The starting design is an 84-residue minibinder against peptide deformylase from Rhodobacterales. Its first helix lies across the target and supplies most of the interface, with helix 4 alongside. Every structure and binding outcome here is a computed prediction, and none has been measured.

Target sequence: MSILEIVRWPDPRLAETCAPIEEITPEIEQLAADMLETMYAAPGRGLAGPQVGAMLRIFVMDAGWKDDKPDPLVCINPMFQEIGEERVTNTEGCLSIPGISTDISRPTQVQMVWTGVNGGRYVQSFEGAAALIAQHEMDHLDGVVTFDHLDAKTRAAKIAEFEAQ

Starting binder: GYLTEEQARFLLAKARRIADIFKVPNAKEKIKELTKKVKELVKSRGPNGRITLEELRKIFLEYFSEELWERLKKGLELHNKYNQ

The predicted pose of the binder on its target:
Amino acid sequence: MSILEIVRWPDPRLAETCAPIEEITPEIEQLAADMLETMYAAPGRGLAGPQVGAMLRIFVMDAGWKDDKPDPLVCINPMFQEIGEERVTNTEGCLSIPGISTDISRPTQVQMVWTGVNGGRYVQSFEGAAALIAQHEMDHLDGVVTFDHLDAKTRAAKIAEFEAQ
Amino acid sequence: GYLTEEQARFLLAKARRIADIFKVPNAKEKIKELTKKVKELVKSRGPNGRITLEELRKIFLEYFSEELWERLKKGLELHNKYNQ
């Protein structure tokens, strides 16, 4: 397993829509394993393909590992089947925008469908932190970063903060 | 090609999420009206009614931009190819 280099904003790959994975090859299995290792080493609770230069619809997450409740997920070709109406505002960081915190309003519940590395199809409802993490990682697959959630004034301020580091 | 019901539901859920992120005015209401029109068209075609991607695009553009449509379509076209 390898620690992959994390792509930094404003790299254009973070603004592009990723392509579906058509076949789970040994290379995809290795990518998934390397992404999990990279996520843990960073450390993070989620990491998406474009953040490691893989323009494919894959992300990894583990909402509970920092609380001694590890439950790693590898999500290939994920899609939201349902999105709840209730919202919460939470402070988010991003491994591709180190040092910046952004307050983002998101649905508190999503139902996601995905393919596992074993080729199996999974459906699960996510709530709380896991729901927020899954949506954050799904954003990356669609070329969306945390800055994109902000109004123009707040975004400019956050970008200036990032660039001053 | 024709969309499955599941594919259409996924596309509309993704459209709602992306439109909310980019602050499209009245995105939730627009998605509700879009969904209603799609369901009415499908129902008009009998119990196994279906729509094509181009038919969905025409309805979609009544409410949202072509830019948003192109962003959403890229993944779906590859998914349709993969599922054949």

Along helix 1, the binder's Glu6, Lys14, Arg17 and Asp20 form salt bridges with the target's Arg121, Asp142, Asp139 and Arg87, respectively. Binder Phe10 and Ile21 add hydrophobic contact around target Met79 and Val144. Each trial alters the working design, meaning the best so far, and is compared with it.

## Trial 1: Phe10 and Arg17

Does changing phenylalanine 10 to tryptophan and arginine 17 to methionine make a better predicted binder?

Result: No, a worse one. Phe10 rests against target Met79 and Phe80, while Arg17 pairs with target Asp139 and Asp142. The variant cannot be placed reliably, so added bulk and lost charge both remain possible causes.

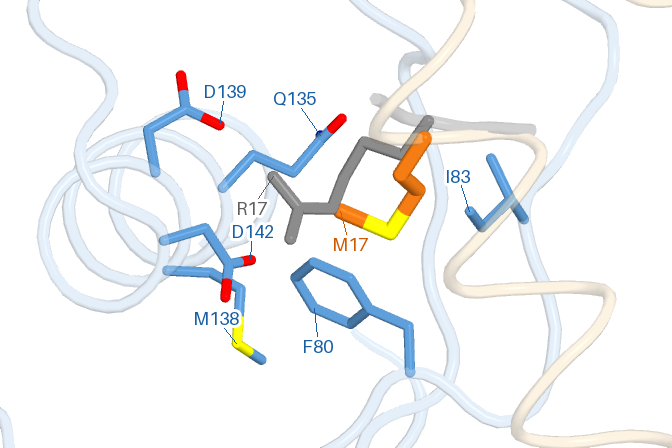
Arginine 17 to methionine, overlaid on the earlier pose, with the old side chain gray, the new one orange, and target residues including Asp139 and Asp142 blue. Each close-up shows one of several predicted models, with close polar atoms joined by dashes; the description keeps to bonds found in a majority of the models.

## Trial 2: Phe22

What is the effect of phenylalanine 22 to isoleucine on modelled binding?

Result: Negative. The binder's ring leans on target Val144, and with isoleucine the binding position becomes uncertain. A beta-branched side chain may sit poorly at this helix end.

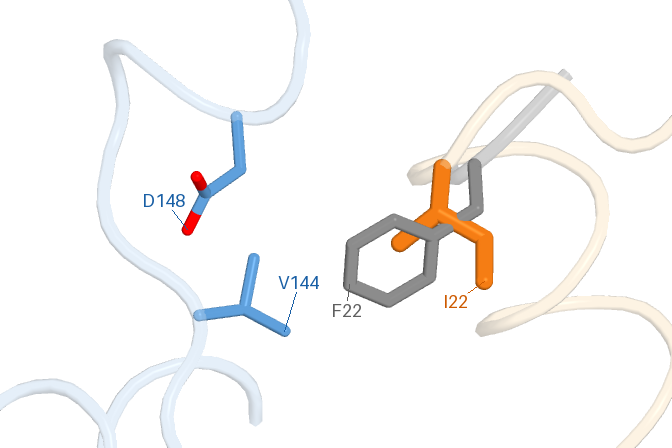
Phenylalanine 22 to isoleucine, beside target Val144 and Asp148.

## Trial 3: Arg9 and Tyr82

Do arginine 9 to lysine and tyrosine 82 to isoleucine bring a predicted gain in affinity?

Result: Yes, computed affinity improves, and both enter the working design. Arg9 hydrogen-bonds to target Gln81, which lysine only grazes. Tyr82 meets target Glu22, while isoleucine finds no steady partner. These losses do not explain the gain, though new contact between binder Arg17 and target Ile83 may contribute.

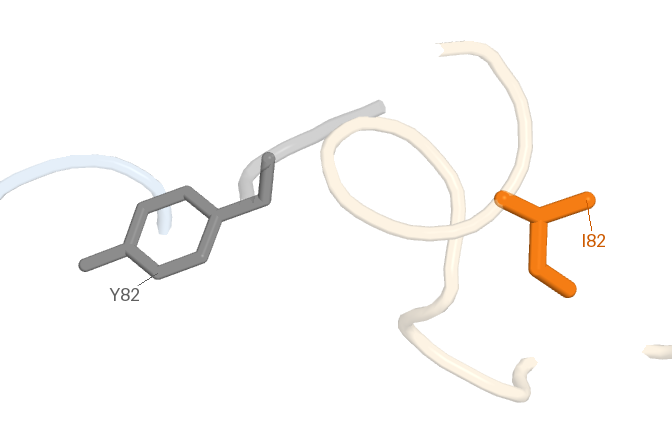
Tyrosine 82 to isoleucine, with the old binder overlaid on the new pose and no target residue near enough to draw.

## Trial 4: Arg71 and Glu77

Do arginine 71 to threonine and glutamate 77 to tyrosine make a better binder in the model?

Result: No, a worse one. Arg71 only brushes target Asp142, and Glu77 has no lasting contact, yet the variant has no dependable placement. The contacts offer little explanation.

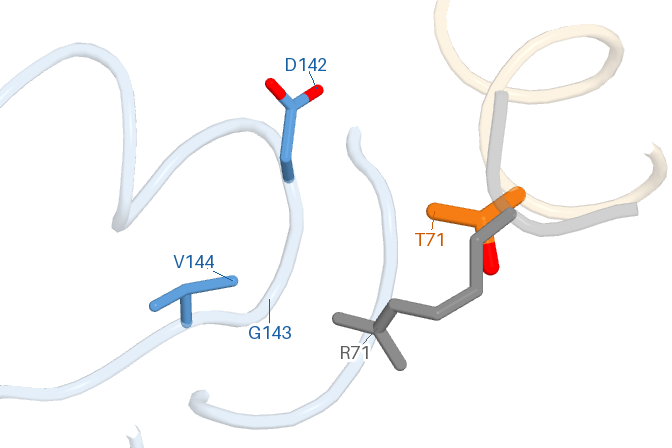
Arginine 71 to threonine, overlaid on the earlier pose near target Asp142, Gly143 and Val144.

## Trial 5: Glu6 and Lys74

How do glutamate 6 to tryptophan and lysine 74 to glutamine affect predicted binding?

Result: Very negatively. Glu6 forms a salt bridge with target Arg121, and Lys74 lies against target Thr17. No clear binding position emerges afterwards. Tryptophan cannot replace the charge pair, a plausible cost, but neither change is tested alone.

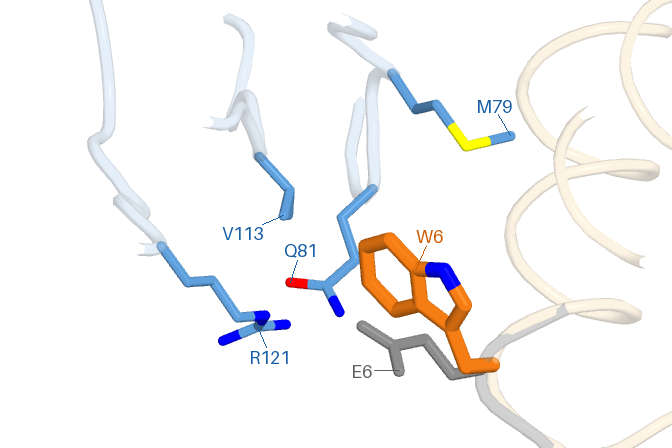
Glutamate 6 to tryptophan, overlaid on the earlier pose near target Met79, Gln81, Val113 and Arg121.

## Trial 6: Asp20 and Lys23

Are aspartate 20 to tyrosine and lysine 23 to tryptophan expected to raise affinity?

Result: No, predicted affinity falls sharply. Asp20 pairs with target Arg87, and Lys23 hydrogen-bonds to the backbone of target His149. Large aromatics are probably poor substitutes in these polar roles, and the variant's docking is uncertain.

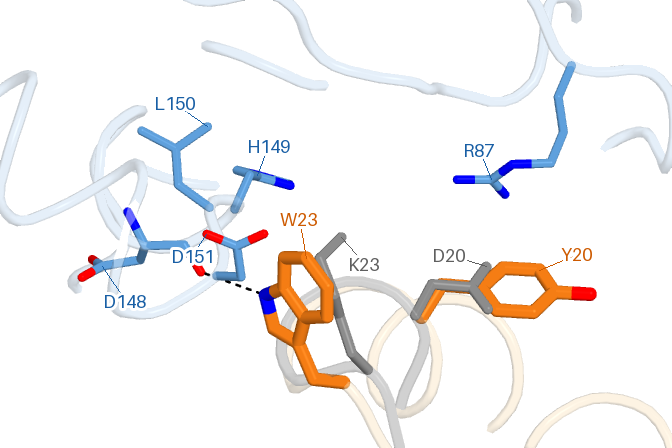
Lysine 23 to tryptophan and aspartate 20 to tyrosine, with target Arg87 and Asp148 through Asp151.

## Trial 7: Arg17 and Gly75

Does changing arginine 17 to alanine and glycine 75 to glutamine give a better predicted binder?

Result: No, a far worse one, with no trustworthy placement. Arg17 lies against target Phe80, Ile83 and Met138 while its charged tip reaches Asp139 and Asp142. Alanine is too short for either job, which likely hurts, although replacing Gly75, which has no steady contact, could also matter.

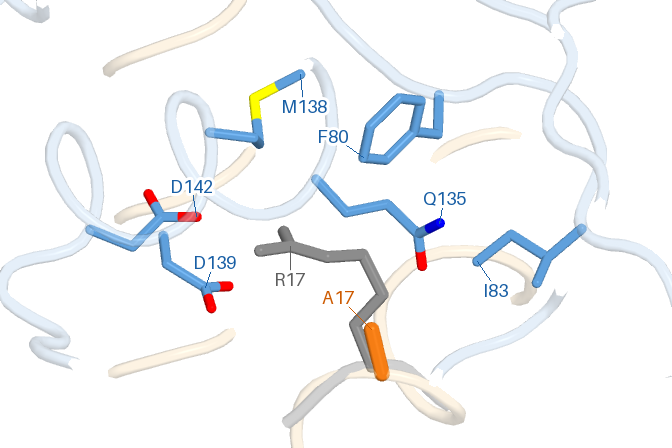
Arginine 17 to alanine, overlaid on the earlier pose among target Phe80, Ile83, Met138, Asp139 and Asp142.

## Trial 8: Lys28

What is the effect of lysine 28 to asparagine on computed binding?

Result: Strongly positive, and the change is kept. Lysine skims target Glu85, and asparagine skims target Arg87, so the benefit probably arises elsewhere. Binder Lys32 now settles against target Glu85, and binder Lys9 against Gln81. Binder Lys23 moves its hydrogen bond from the target backbone at His149 to Asp148. Meanwhile, binder Arg16 loses its bond to target Ile83, and Lys74 leaves target Thr17.

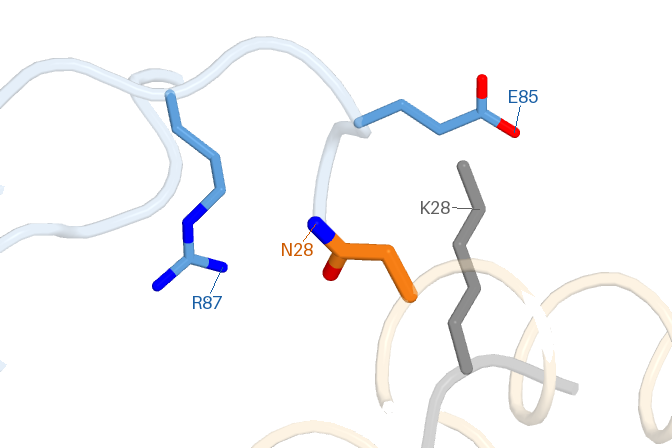
Lysine 28 to asparagine, near target Glu85 and Arg87.

## Trial 9: Lys32

Is lysine 32 to arginine a predicted gain in affinity?

Result: No, modelled affinity is about the same, so the working design keeps lysine. Both side chains form a salt bridge with target Glu85, suggesting that either positive group serves.

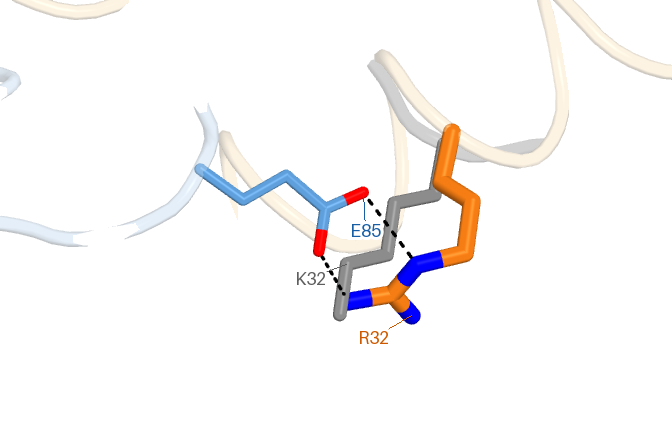
Lysine 32 to arginine, beside target Glu85.

## Trial 10: Arg16 and Asp20

Do arginine 16 to serine and aspartate 20 to glutamine make a better modelled binder?

Result: No, a worse one. Arg16 covers target Ile83 and hydrogen-bonds to the backbone of Gly84, whereas serine hardly reaches Ile83. Gln20 still touches target Arg87 but cannot form a salt bridge. Either loss could be responsible.

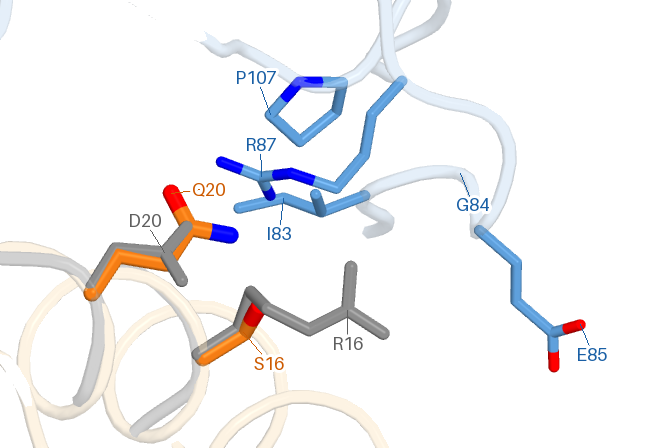
Arginine 16 to serine and aspartate 20 to glutamine, facing target Ile83, Gly84 and Arg87.

## Trial 11: Arg16 and Asp20 again

What do arginine 16 to phenylalanine and aspartate 20 to glutamate do to predicted binding?

Result: They weaken it greatly. Phe16 meets target Ile83 and Pro107, and Glu20 preserves the salt bridge with target Arg87. The hydrogen bond to target Gly84 disappears, as in the previous trial, so it may matter, though the longer acid could also fit less well.

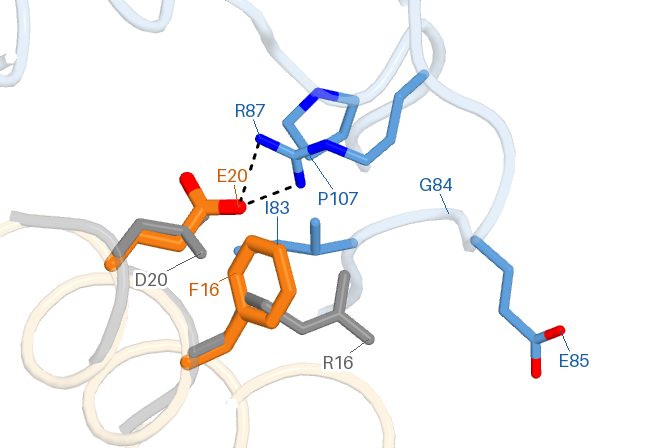
Arginine 16 to phenylalanine and aspartate 20 to glutamate, with target Ile83, Gly84, Arg87 and Pro107.

## Trial 12: Ala27

Does alanine 27 to histidine increase computed affinity?

Result: No, the prediction is far weaker. Neither residue holds a target contact, but binder Lys23 shifts its hydrogen bond from target Asp148 back to His149 and lets go of Leu150. The larger side chain may disturb the nearby binder loop.

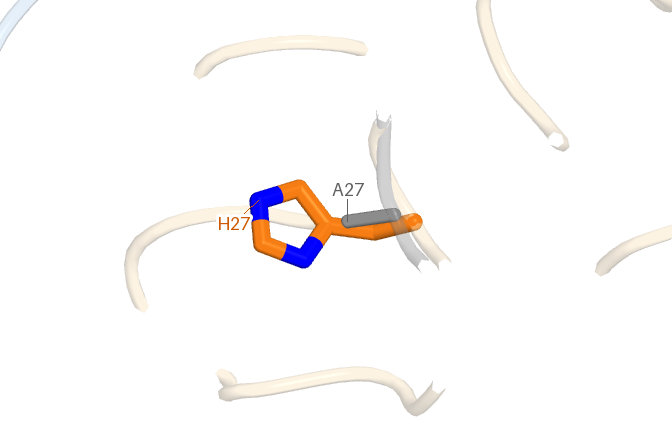
Alanine 27 to histidine, with no target residue close enough to show.

## Trial 13: Phe22 and Lys32

Do phenylalanine 22 to alanine and lysine 32 to arginine make a better predicted binder?

Result: Yes, they do, and both are carried forward. Arg32 keeps the salt bridge with target Glu85. That change alone is neutral in trial 9, which points to Ala22 or the combination. By now Phe22 has no steady target contact, and neither does alanine. Alanine may simply suit the helix better than phenylalanine or the isoleucine tried earlier.

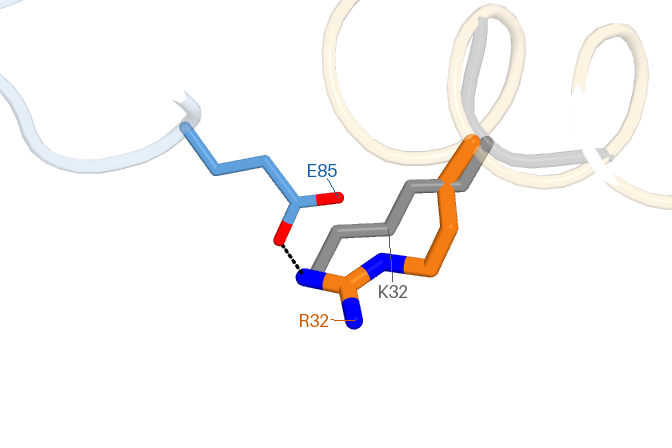
Lysine 32 to arginine, next to target Glu85.

## Trial 14: Lys23 and Ile82

What is the effect of lysine 23 to glycine and isoleucine 82 to tyrosine on modelled binding?

Result: Strongly negative. Lys23 hydrogen-bonds to the target backbone at Asp148 and Leu150, and glycine gives up that hold entirely. Ile82 has come to rest on target Pro20, Asn77 and Met79, and tyrosine trades the Met79 contact for a hydrogen bond to Thr115. Both changes could contribute.

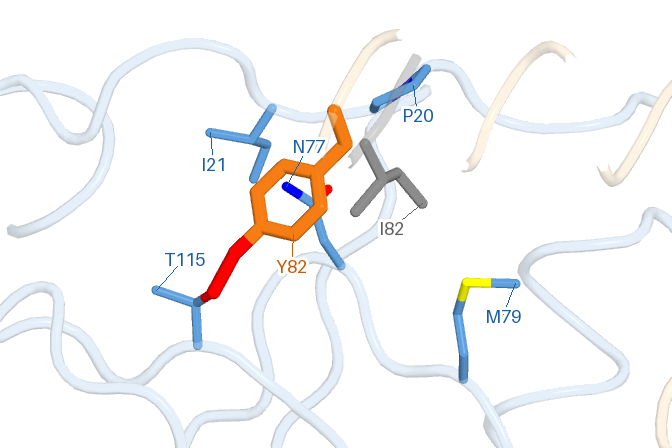
Isoleucine 82 to tyrosine, among target Pro20, Asn77, Met79 and Thr115.

## Trial 15: Lys14 and Arg32

Do lysine 14 to asparagine and arginine 32 to glycine raise expected affinity?

Result: No, they are predicted to cut it substantially. Their salt bridges to target Asp142 and Glu85 vanish, leaving Asn14 just brushing target Phe80 and Gly32 without a partner. Binder Arg17 picks up Asp142, apparently without making up the difference.

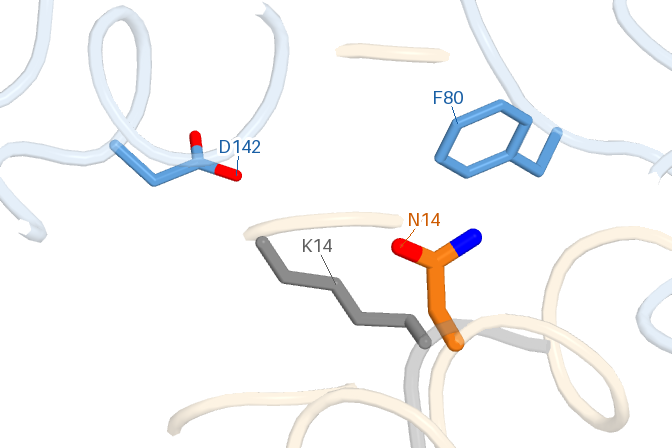
Lysine 14 to asparagine, near target Phe80 and Asp142.

## Trial 16: Ala13

Does alanine 13 to histidine make a better binder in the model?

Result: No, a much worse one. Alanine tucks against target Phe80 and Ile83. Histidine loses Phe80 but adds hydrogen bonds to target Glu82 and the backbone of Gln81 and Ile83. Extra bonds need not mean a better fit: the ring may be too large where the helix approaches so closely.

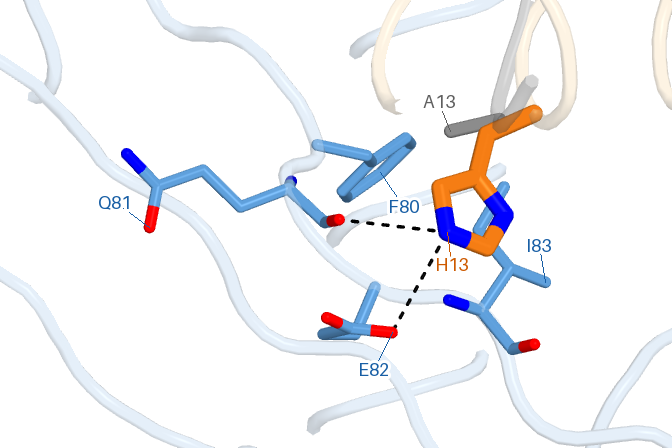
Alanine 13 to histidine, against target Phe80 through Ile83.

## Trial 17: Lys9 and Asn28

How do lysine 9 to alanine and asparagine 28 to serine affect computed binding?

Result: Negatively. Lys9 lies along target Gln81, which alanine scarcely reaches, while serine grazes target Arg87 much as asparagine does. Lost packing is the visible difference, but trial 8 shows that position 28 can matter with little direct contact.

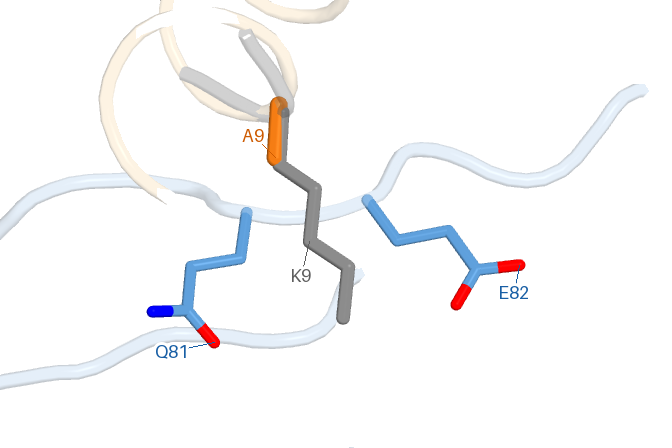
Lysine 9 to alanine, beside target Gln81 and Glu82.

## Trial 18: Arg17 and Ile82

Are arginine 17 to methionine and isoleucine 82 to tyrosine a predicted gain in affinity?

Result: No, computed affinity drops steeply, and the binding position is unresolved. Methionine cannot reproduce Arg17's salt bridge with target Asp139, and tyrosine may fit less well than isoleucine against target Pro20, Asn77 and Met79. Their effects cannot be separated here.

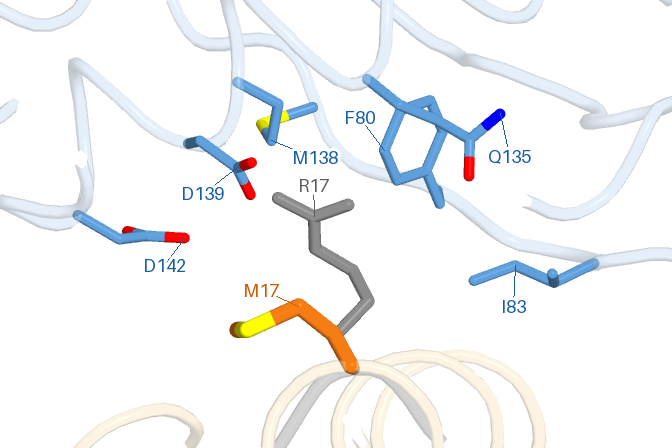
Arginine 17 to methionine, overlaid on the earlier pose near target Phe80, Ile83, Met138 and Asp139.

## What the target wants

The best design comes from trial 13: GYLTEEQAKFLLAKARRIADIAKVPNANEKIRELTKKVKELVKSRGPNGRITLEELRKIFLEYFSEELWERLKKGLELHNKINQ

It differs from the start at Lys9, Ala22, Asn28, Arg32 and Ile82. Its predicted binding is far better, and its interface is modelled with confidence.

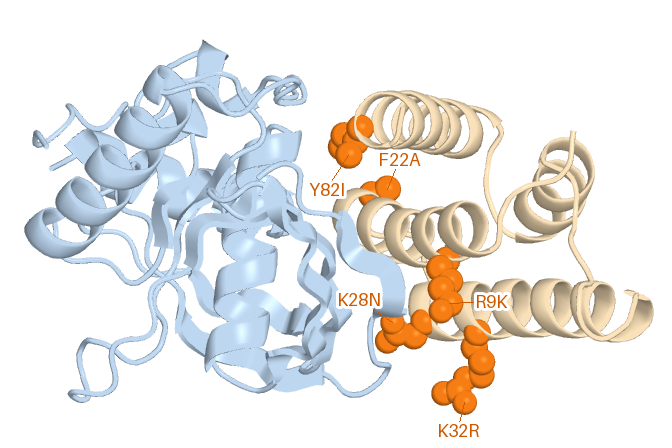
The whole final complex, with the target pale blue, the binder pale orange, and side chains that differ from the start as orange spheres.

The predictions favor a binder whose charges complement the target's. That means positive side chains at binder positions 14, 17 and 32, facing target Asp142, Asp139 and Glu85, and acids at 6 and 20, facing target Arg121 and Arg87. Long hydrogen-bond donors at binder 16 and 23 reach the target backbone at Gly84 and at Asp148 and Leu150. Most of this evidence comes from paired changes, so individual contributions remain inferred.

Packing completes the favored interface: binder Phe10, His79 and Ile82 gather around target Met79, Leu78 meets target Pro20, Ile21 covers target Val144, and Lys9 lies along target Gln81. The predictions also prefer alanine at binder positions 13, 22 and 27, and asparagine at 28. They disfavor adding bulk at those alanine sites, stripping away salt bridges, and replacing charged interface residues with large aromatics.